The target is a DUF1364 domain-containing protein. Its binding site is a largely acidic surface of loops and helices, and the binder is an antibody Fv.

Target sequence: MSHYRNEKLRRAVASLPCQAEDCGIEGQTQASHSNQLRDGKGMGIKAHDYRLAALCVACHQQIDQGRDLSRSERQERWDEAHRRTIGLLFERGLVVVK

Starting design: VH: QVQLQESGPGLVKPSETLSLTCTVSGFSVSTYSSHWVRQAPGKGLEWLGVIDHAGGTSYNTPFTSRLTISVDTSKNQFSLKLSSVTAADTAVYYCARLKSYSFDHWGQGTLVTVSS VL: EIVLTQSPDFQSVTPKEKVTITCRASQSVSDYLHWYQQKPDQSPKLLIKHASTLLSGIPSRFSGSGSGTDFTLTINSLEAEDAATYYCQQGYRLPRTFGQGTKLEIK

In silico complex, binder last:
């Protein structure tokens, strides 16, 4: 299966404020990939670049490794951050339809 | 069991700083964002602001010059300071946890009266 | 800032009647609209999250509906204990905002 890779998209996502619940830290945001198999995640293989969320290091670690969060809660937080990231990419004109 | 408890002086003089602490148990202030909401006697709910687990804050527009929210992760507490208070700041102050974008647990509230 | 406007501000209601409270958002909040009940001298209590999801322990006579900008809280058969003030709250964007409240009293 061919994974979608787009460095410009990853950089655009990393330029956004953190999209985690009530965060908003700028300048420390990472383009966080989905950990879901349906998004192309595999052993040693990151998901497609169209499944990214803008997350600061702290929020990214909480979603990946949070001890007080269930796997379901961590996935929900990532999915929500992804939805908000996509919206913001379009609102700021970083992604456009040709 | 998730619990939040506000504490601090119930009486503050005009022009001074209102200072409150919320003590949290049953969850970590490092896991969920921490919010302050107030309610003037006979009035509605007013969101004041939030602090996230990384120390980032966002304040409601009327309070940006007077409000400071801080967190002490080692004590599992977060705090509110509102400077230059007037009688209009008399209210019940609540701390609250946000989960899935809703306030699912609230402190019992503490009345702060601003009076000479 | 997203403004939430509730209707009515106040309603005096006979027990066992159906009560409908509306909340209108100044812009779409998707389903990030939540309902709270507040009885005198008590903290607000979350009743319904995400427009229609009833919290555990809340009586089934409470229901919520809507999406986007127009939302409704319904109490199918009002009981005396339901006399309270009801608030909507949006969780879509900062700042978080509440509706002005709807006070229900028993006739």
């Amino acid at each position: 299966m061919s994974h979608y890779r787009n460095e410009k998209l990853r950089r655009a996502v990393a330029s956004l404020p953190c999209q985690a619940e009530d965060c908003g830290i700028e300048g420390q945001t990472q383009a966080s990939h989905s950990n879901q198999l349906r998004d192309g995640k595999g052993m040693g293989i990151k998901a497609h670049d169209y499944r990214l969320a803008a997350l600061c290091v702290a929020c990214h670690q909480q979603i990946d490794q949070g001890r007080d969060l269930s796997r379901s809660e961590r996935q929900e937080r990532w999915d929500e951050a992804h939805r908000r990231t996509i919206g913001l990419l379009f609102e700021r004109g970083l992604v456009v339809v040709k | 069991q998730v619990q939040l408890q506000e504490s601090g002086p119930g009486l503050v003089k005009p022009s001074e700083t209102l200072s409150l602490t919320c003590t949290v148990s049953g969850f970590s202030v490092s896991t969920y964002s921490s919010h302050w909401v107030r309610q003037a006697p006979g009035k509605g709910l007013e969101w004041l602001g939030v602090i996230d687990h990384a120390g980032g804050t966002s304040y409601n527009t009327p309070f940006t010059s007077r409000l400071t929210i801080s967190v002490d992760t080692s004590k599992n507490q977060f705090s509110l300071k509102l400077s230059s208070v007037t009688a209009a700041d008399t209210a019940v102050y609540y701390c609250a946890r946000l989960k899935s974008y809703s306030f699912d647990h609230w402190g019992q509230g503490t009345l702060v009266t601003v009076s000479s | 800032e997203i403004v939430l406007t509730q209707s009515p501000d106040f309603q005096s209601v006979t027990p066992k009647e159906k009560v409908t409270i509306t909340c209108r958002a100044s812009q779409s909040v998707s389903d990030y609209l939540h309902w709270y009940q507040q009885k005198p001298d008590q903290s607000p209590k979350l009743l319904i999250k995400h427009a229609s999801t009833l919290l555990s322990g809340i009586p089934s006579r409470f229901s919520g509906s809507g999406s986007g900008t127009d939302f409704t809280l319904t109490i199918n058969s009002l009981e005396a204990e339901d006399a309270a003030t009801y608030y909507c709250q949006q969780g879509y964007r900062l700042p978080r905002t509440f509706g002005q409240g709807t006070k229900l009293e028993i006739k």

The structures are computed, and every change in binding is a prediction rather than a measurement. Numbering runs sequentially along each chain. Binder residues are marked heavy or light; all others belong to the target. Each step alters the current lead, the best design so far, and is judged against it.

## Step 1

Problem: Could heavy L98F with light Y32G cost the binder some grip?

Solution: Yes, the predicted grip loosens. Heavy Leu98 lies against Glu21 and Asp22, while light Tyr32 touches and hydrogen-bonds to Glu80. The variant cannot be placed reliably, and neither mutation can be blamed alone.

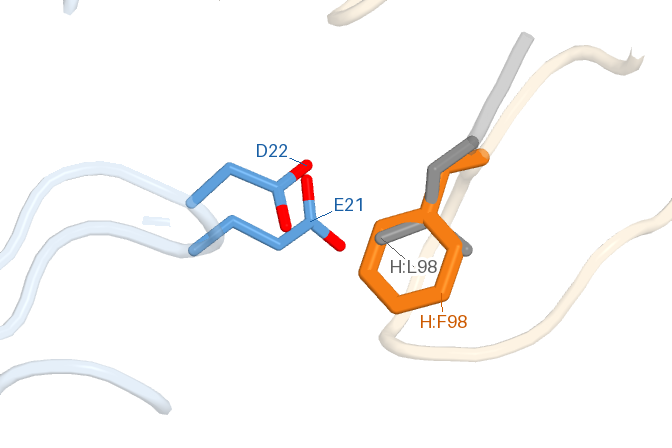
Heavy L98F beside Glu21 and Asp22, with the old side chain gray, the new one orange and target residues blue. The close-ups each come from a single predicted structure, whose polar contacts are dashed; the text counts only contacts that most of the models share.

## Step 2

Problem: In which direction does heavy S33P push binding?

Solution: Downward, by prediction. Heavy Ser33 hydrogen-bonds to Asp22. Proline lacks the hydroxyl and constrains the backbone, either of which may matter, but the new structure is uncertain.

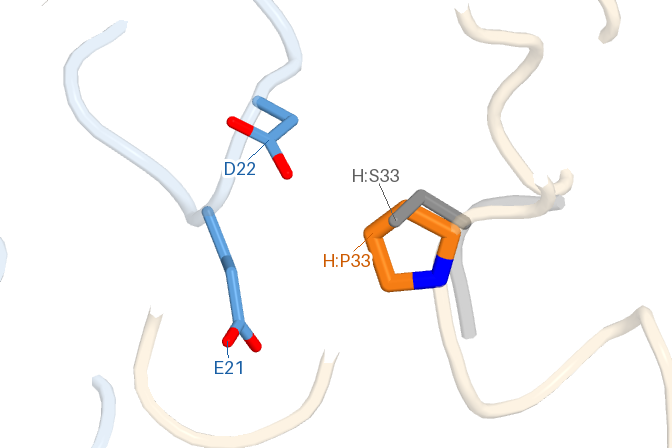
Heavy S33P near Glu21 and Asp22.

## Step 3

Problem: Gain, loss or no change from heavy Y101W?

Solution: A predicted gain, making this the current lead. Tryptophan keeps tyrosine's contacts with Glu21 and Glu80 and adds Ala20 and Arg84, so its larger ring probably covers this patch better. Elsewhere, heavy Tyr32 gains a hydrogen bond to Glu73, and light Arg93 loses its salt bridge to Glu91.

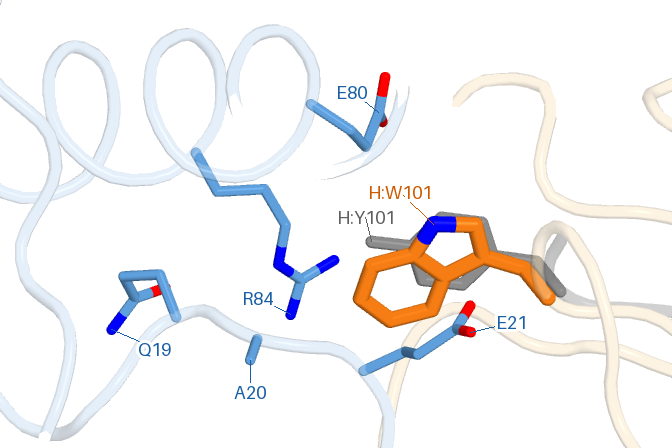
Heavy Y101W among Ala20, Glu21, Glu80 and Arg84.

## Step 4

Problem: Would heavy L98D likely compromise the binder's hold?

Solution: Yes, the computed hold is far weaker. No dependable structure emerges, but replacing a leucine that touches Glu21 with a carboxylate plausibly repels the acidic loop.

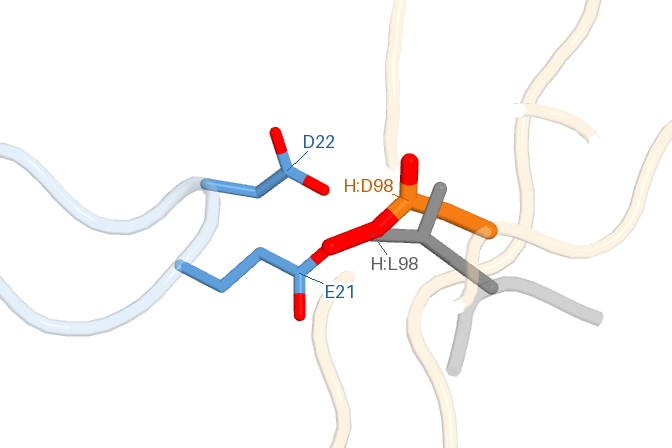
Heavy L98D beside Glu21 and Asp22.

## Step 5

Problem: Is light R96K bad news for binding?

Solution: Yes, predicted binding suffers. Lysine keeps the salt bridge to Asp22, but heavy Val50 loses contact with that residue, while light Tyr92 gains a hydrogen bond to Glu91. Arginine's broad, flat charged group may fit better.

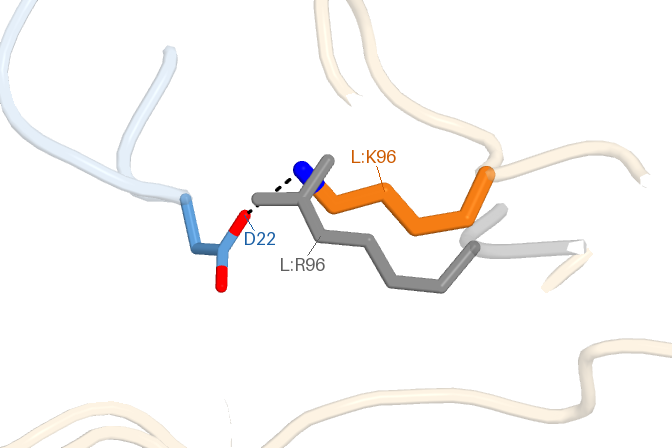
Light R96K beside Asp22.

## Step 6

Problem: Could heavy D52L with heavy G56Q loosen the grip?

Solution: No, the modelled grip tightens, and both mutations carry forward. Heavy Leu52 nestles against Asp22 and Cys23, which aspartate only grazes, and heavy Leu98 regains contact with Asp22. Heavy Gln56 brushes Cys23, Cys56, Ala58 and Cys59, where glycine has no lasting contact. This step cannot apportion the credit.

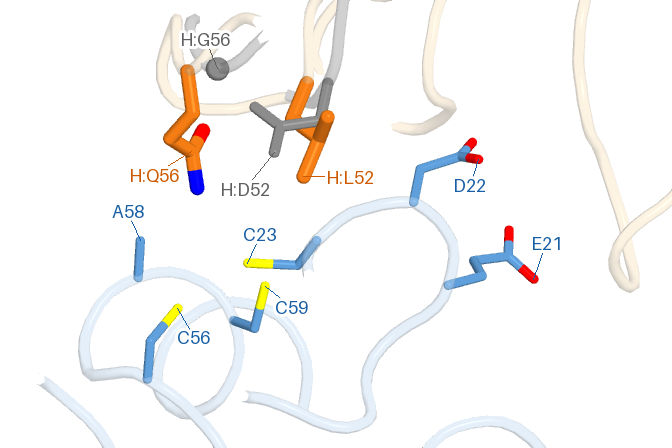
Heavy D52L and G56Q near Asp22, Cys23, Cys56, Ala58 and Cys59.

## Step 7

Problem: Which way does heavy L98K push binding?

Solution: Upward, by prediction, and it joins the current lead. Leucine merely rests against Glu21 and Asp22, whereas lysine forms salt bridges with both, probably giving these carboxylates a better partner. Heavy Gln56 also reaches Ile25, while heavy Trp101 leaves Ala20.

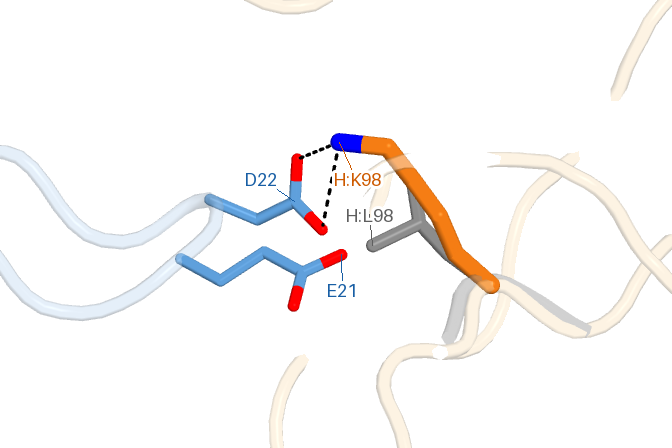
Heavy L98K beside Glu21 and Asp22.

## Step 8

Problem: Gain, loss or no change from heavy S100K?

Solution: Essentially no predicted change, so the current lead stands. Serine skims Glu21 and Glu76; lysine forms a salt bridge with Glu76. The cost of stripping water from the charges may offset their attraction.

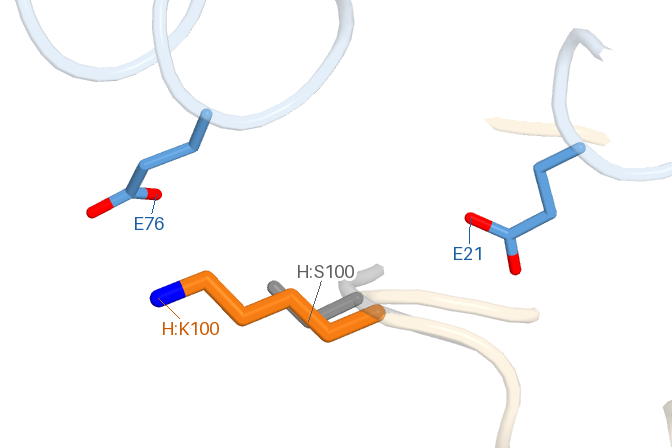
Heavy S100K near Glu21 and Glu76.

## Step 9

Problem: Would heavy L52D likely compromise the hold?

Solution: Yes, the hold is expected to weaken. Close packing with Asp22 and Cys23 dwindles to a faint touch. This reversal isolates a benefit from heavy Leu52, probably better packing and no negative charge beside Asp22.

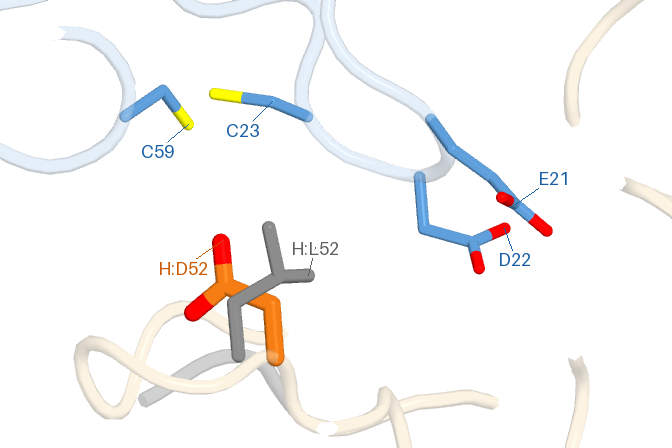
Heavy L52D near Glu21, Asp22, Cys23 and Cys59.

## Step 10

Problem: Is light R96K bad news for the current lead?

Solution: Yes, computed binding falls again. The salt bridge to Asp22 survives, but this time heavy Ser33 loses its packing there. Positive charge alone apparently cannot replace arginine's shape.

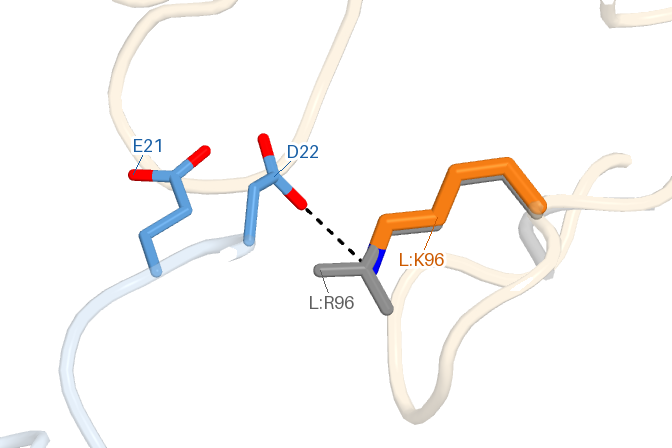
Light R96K beside Glu21 and Asp22.

## Step 11

Problem: Could heavy H53Y cost the binder some grip?

Solution: No, the predicted grip stays much as before, and histidine is kept. Tyrosine still lies against Cys59 and Gln62 but drops hydrogen bonds to Gln62 and the Ala58 backbone. Heavy Tyr32 also loses its bond to Glu73. These bonds seem to add little.

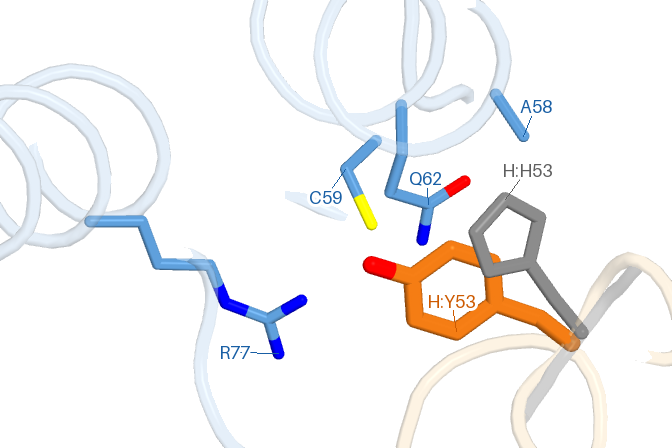
Heavy H53Y near Ala58, Cys59, Gln62 and Arg77.

## Step 12

Problem: In which direction do heavy T31N and H35Y push binding?

Solution: Steeply downward, by prediction. Heavy Asn31 keeps threonine's contacts with Leu69 and Arg77 but loses Gln62 and Asp68. Heavy Tyr35 retains histidine's hydrogen bond to Asp22 and presses against it, perhaps crowding heavy Ser33, which stops packing there. The links from heavy His53 to the Ala58 backbone and light Arg93 to Glu91 also disappear. Either mutation, or both, could be responsible.

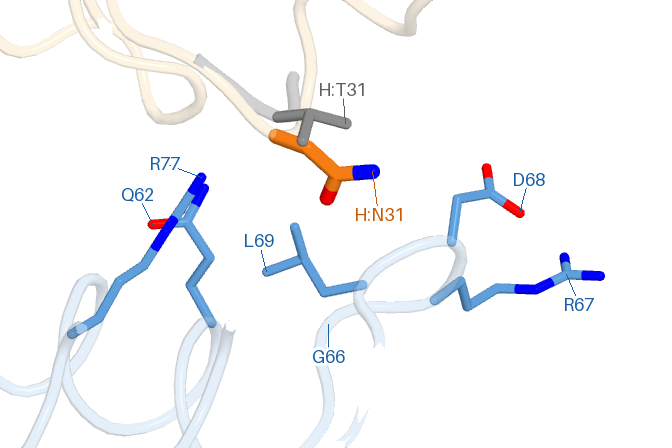
Heavy T31N among Gln62, Asp68, Leu69 and Arg77.

## Step 13

Problem: Gain, loss or no change from heavy S28I with heavy S30D?

Solution: No appreciable computed change; neither is kept. Heavy Ile28 settles against Asp68, which serine hardly reaches. Heavy Asp30 preserves the hydrogen bond to Gln62, presumably because that bond uses the backbone.

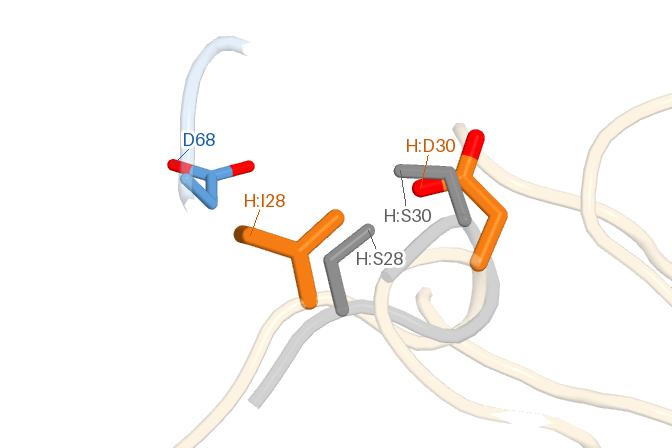
Heavy S28I and S30D near Asp68.

## Step 14

Problem: Would heavy Y32K with light R93I likely compromise the hold?

Solution: Unlikely; the modelled hold stays about the same, and the current lead remains. Heavy Lys32 turns a hydrogen bond to Glu73 into a salt bridge but approaches positive Arg77. Light Ile93 gives up the salt bridge to Glu91, and heavy Ser30 gains a hydrogen bond to Asp68. These effects may cancel.

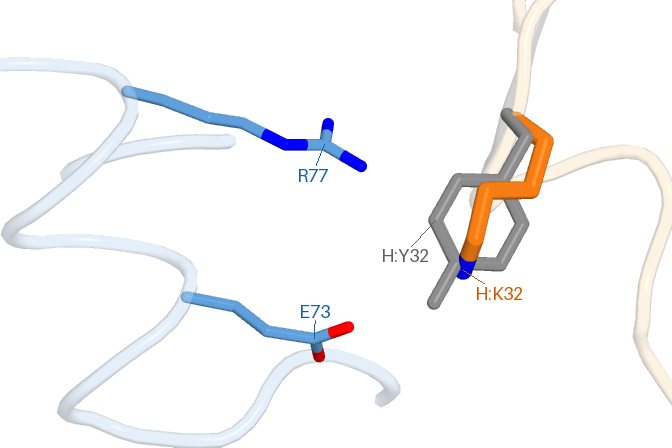
Heavy Y32K beside Glu73 and Arg77.

## Step 15

Problem: Is heavy Y32R bad news for binding?

Solution: No, the prediction is neutral, and tyrosine stays. Arginine likewise pairs with Glu73 close to Arg77, so repulsion may offset attraction. Heavy Trp101 regains Ala20 without evident benefit.

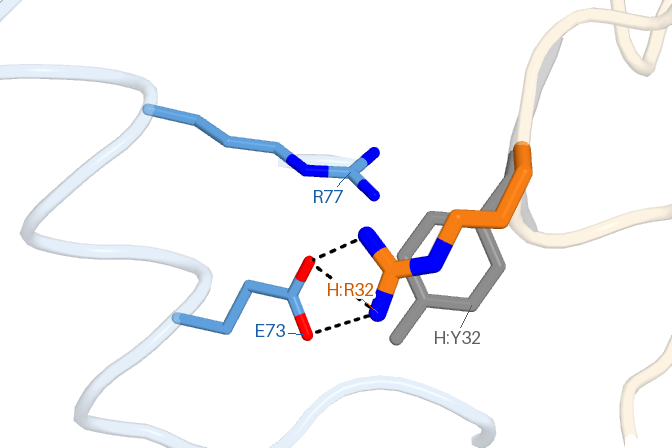
Heavy Y32R beside Glu73 and Arg77.

## Step 16

Problem: Could heavy S28R with heavy K98T loosen the grip?

Solution: No, the predicted grip tightens, and both enter the current lead. Heavy Arg28 turns a glancing contact with Asp68 into packing. Heavy Thr98 replaces salt bridges to Glu21 and Asp22 with hydrogen bonds. Heavy His35 now packs against Asp22 and heavy Trp101 against Ala20, while heavy Gln56 leaves Ile25 and light Arg93 loses its bridge to Glu91. Compact threonine may let its neighbours approach, but neither mutation is tested alone.

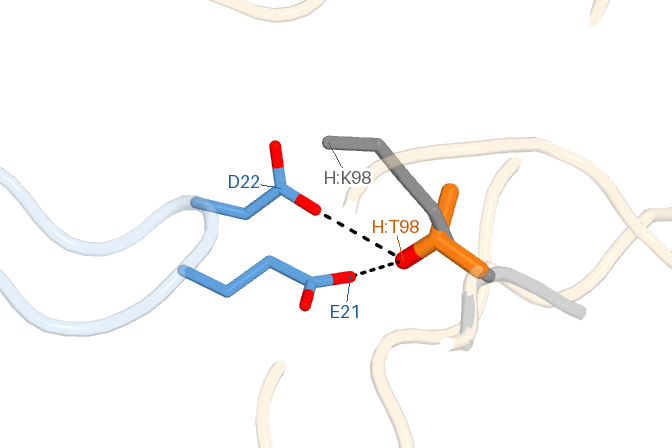
Heavy K98T beside Glu21 and Asp22.

## Step 17

Problem: Which way does heavy H53V push binding?

Solution: Nowhere much; predicted binding stays put, and histidine remains. Valine still touches Gln62 but loses the hydrogen bond there and contact with Ala58 and Cys59. Heavy Thr31 and heavy His35 also shed contacts, while heavy Ser30 gains a bond to Asp68. The contacts do not explain this tolerance.

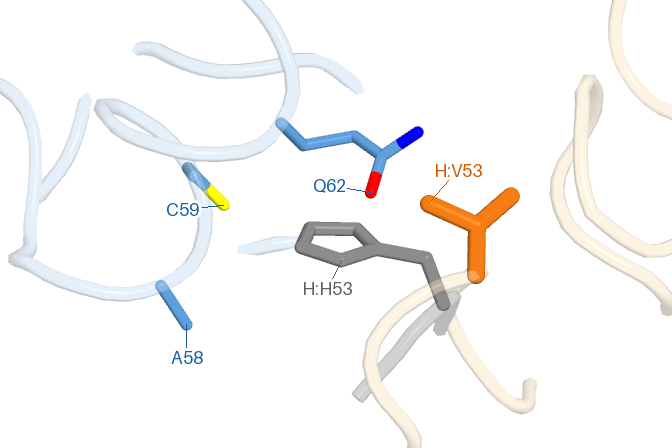
Heavy H53V near Ala58, Cys59 and Gln62.

## What the target wants

The best design comes from step 16 and is predicted to bind far better than the start. It carries heavy S28R, D52L, G56Q, L98T and Y101W.

Final design: VH: QVQLQESGPGLVKPSETLSLTCTVSGFRVSTYSSHWVRQAPGKGLEWLGVILHAGQTSYNTPFTSRLTISVDTSKNQFSLKLSSVTAADTAVYYCARTKSWSFDHWGQGTLVTVSS VL: EIVLTQSPDFQSVTPKEKVTITCRASQSVSDYLHWYQQKPDQSPKLLIKHASTLLSGIPSRFSGSGSGTDFTLTINSLEAEDAATYYCQQGYRLPRTFGQGTKLEIK

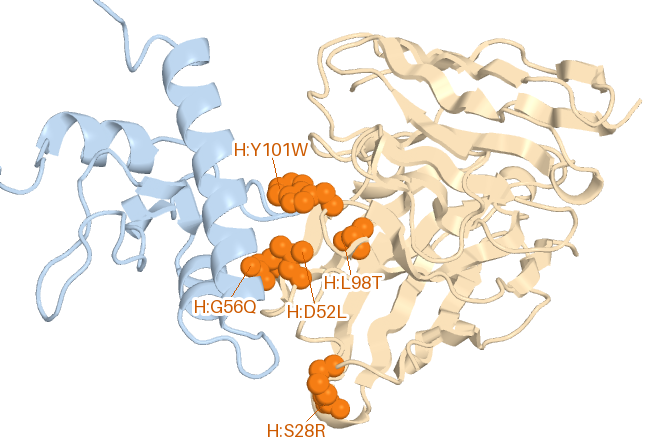
The final complex, with the target pale blue, the binder pale orange and side chains that differ from the start as orange spheres.

The predictions favor surrounding Glu21 and Asp22 with hydrogen-bond donors: heavy Ser33, heavy His35, heavy Thr98 and light Arg96. At heavy 98, lysine beats leucine, and threonine paired with heavy Arg28 does better still. Nonpolar heavy Val50, heavy Leu52 and light Leu94 complete the enclosure of Asp22.

They also favor a large aromatic at heavy 101, spanning that loop and the helix bearing Glu80 and Arg84, which light Tyr32 also contacts. Heavy Thr31 engages Gln62, Asp68, Leu69 and Arg77, while heavy 32, 53 and 100 tolerate the substitutions tried.

The predictions argue against aspartate at heavy 52 or 98, proline at heavy 33 and lysine at light 96, and against pairing heavy T31N with heavy H35Y or heavy L98F with light Y32G. Extra salt bridges to Glu73 or Glu76 bring no clear computed gain.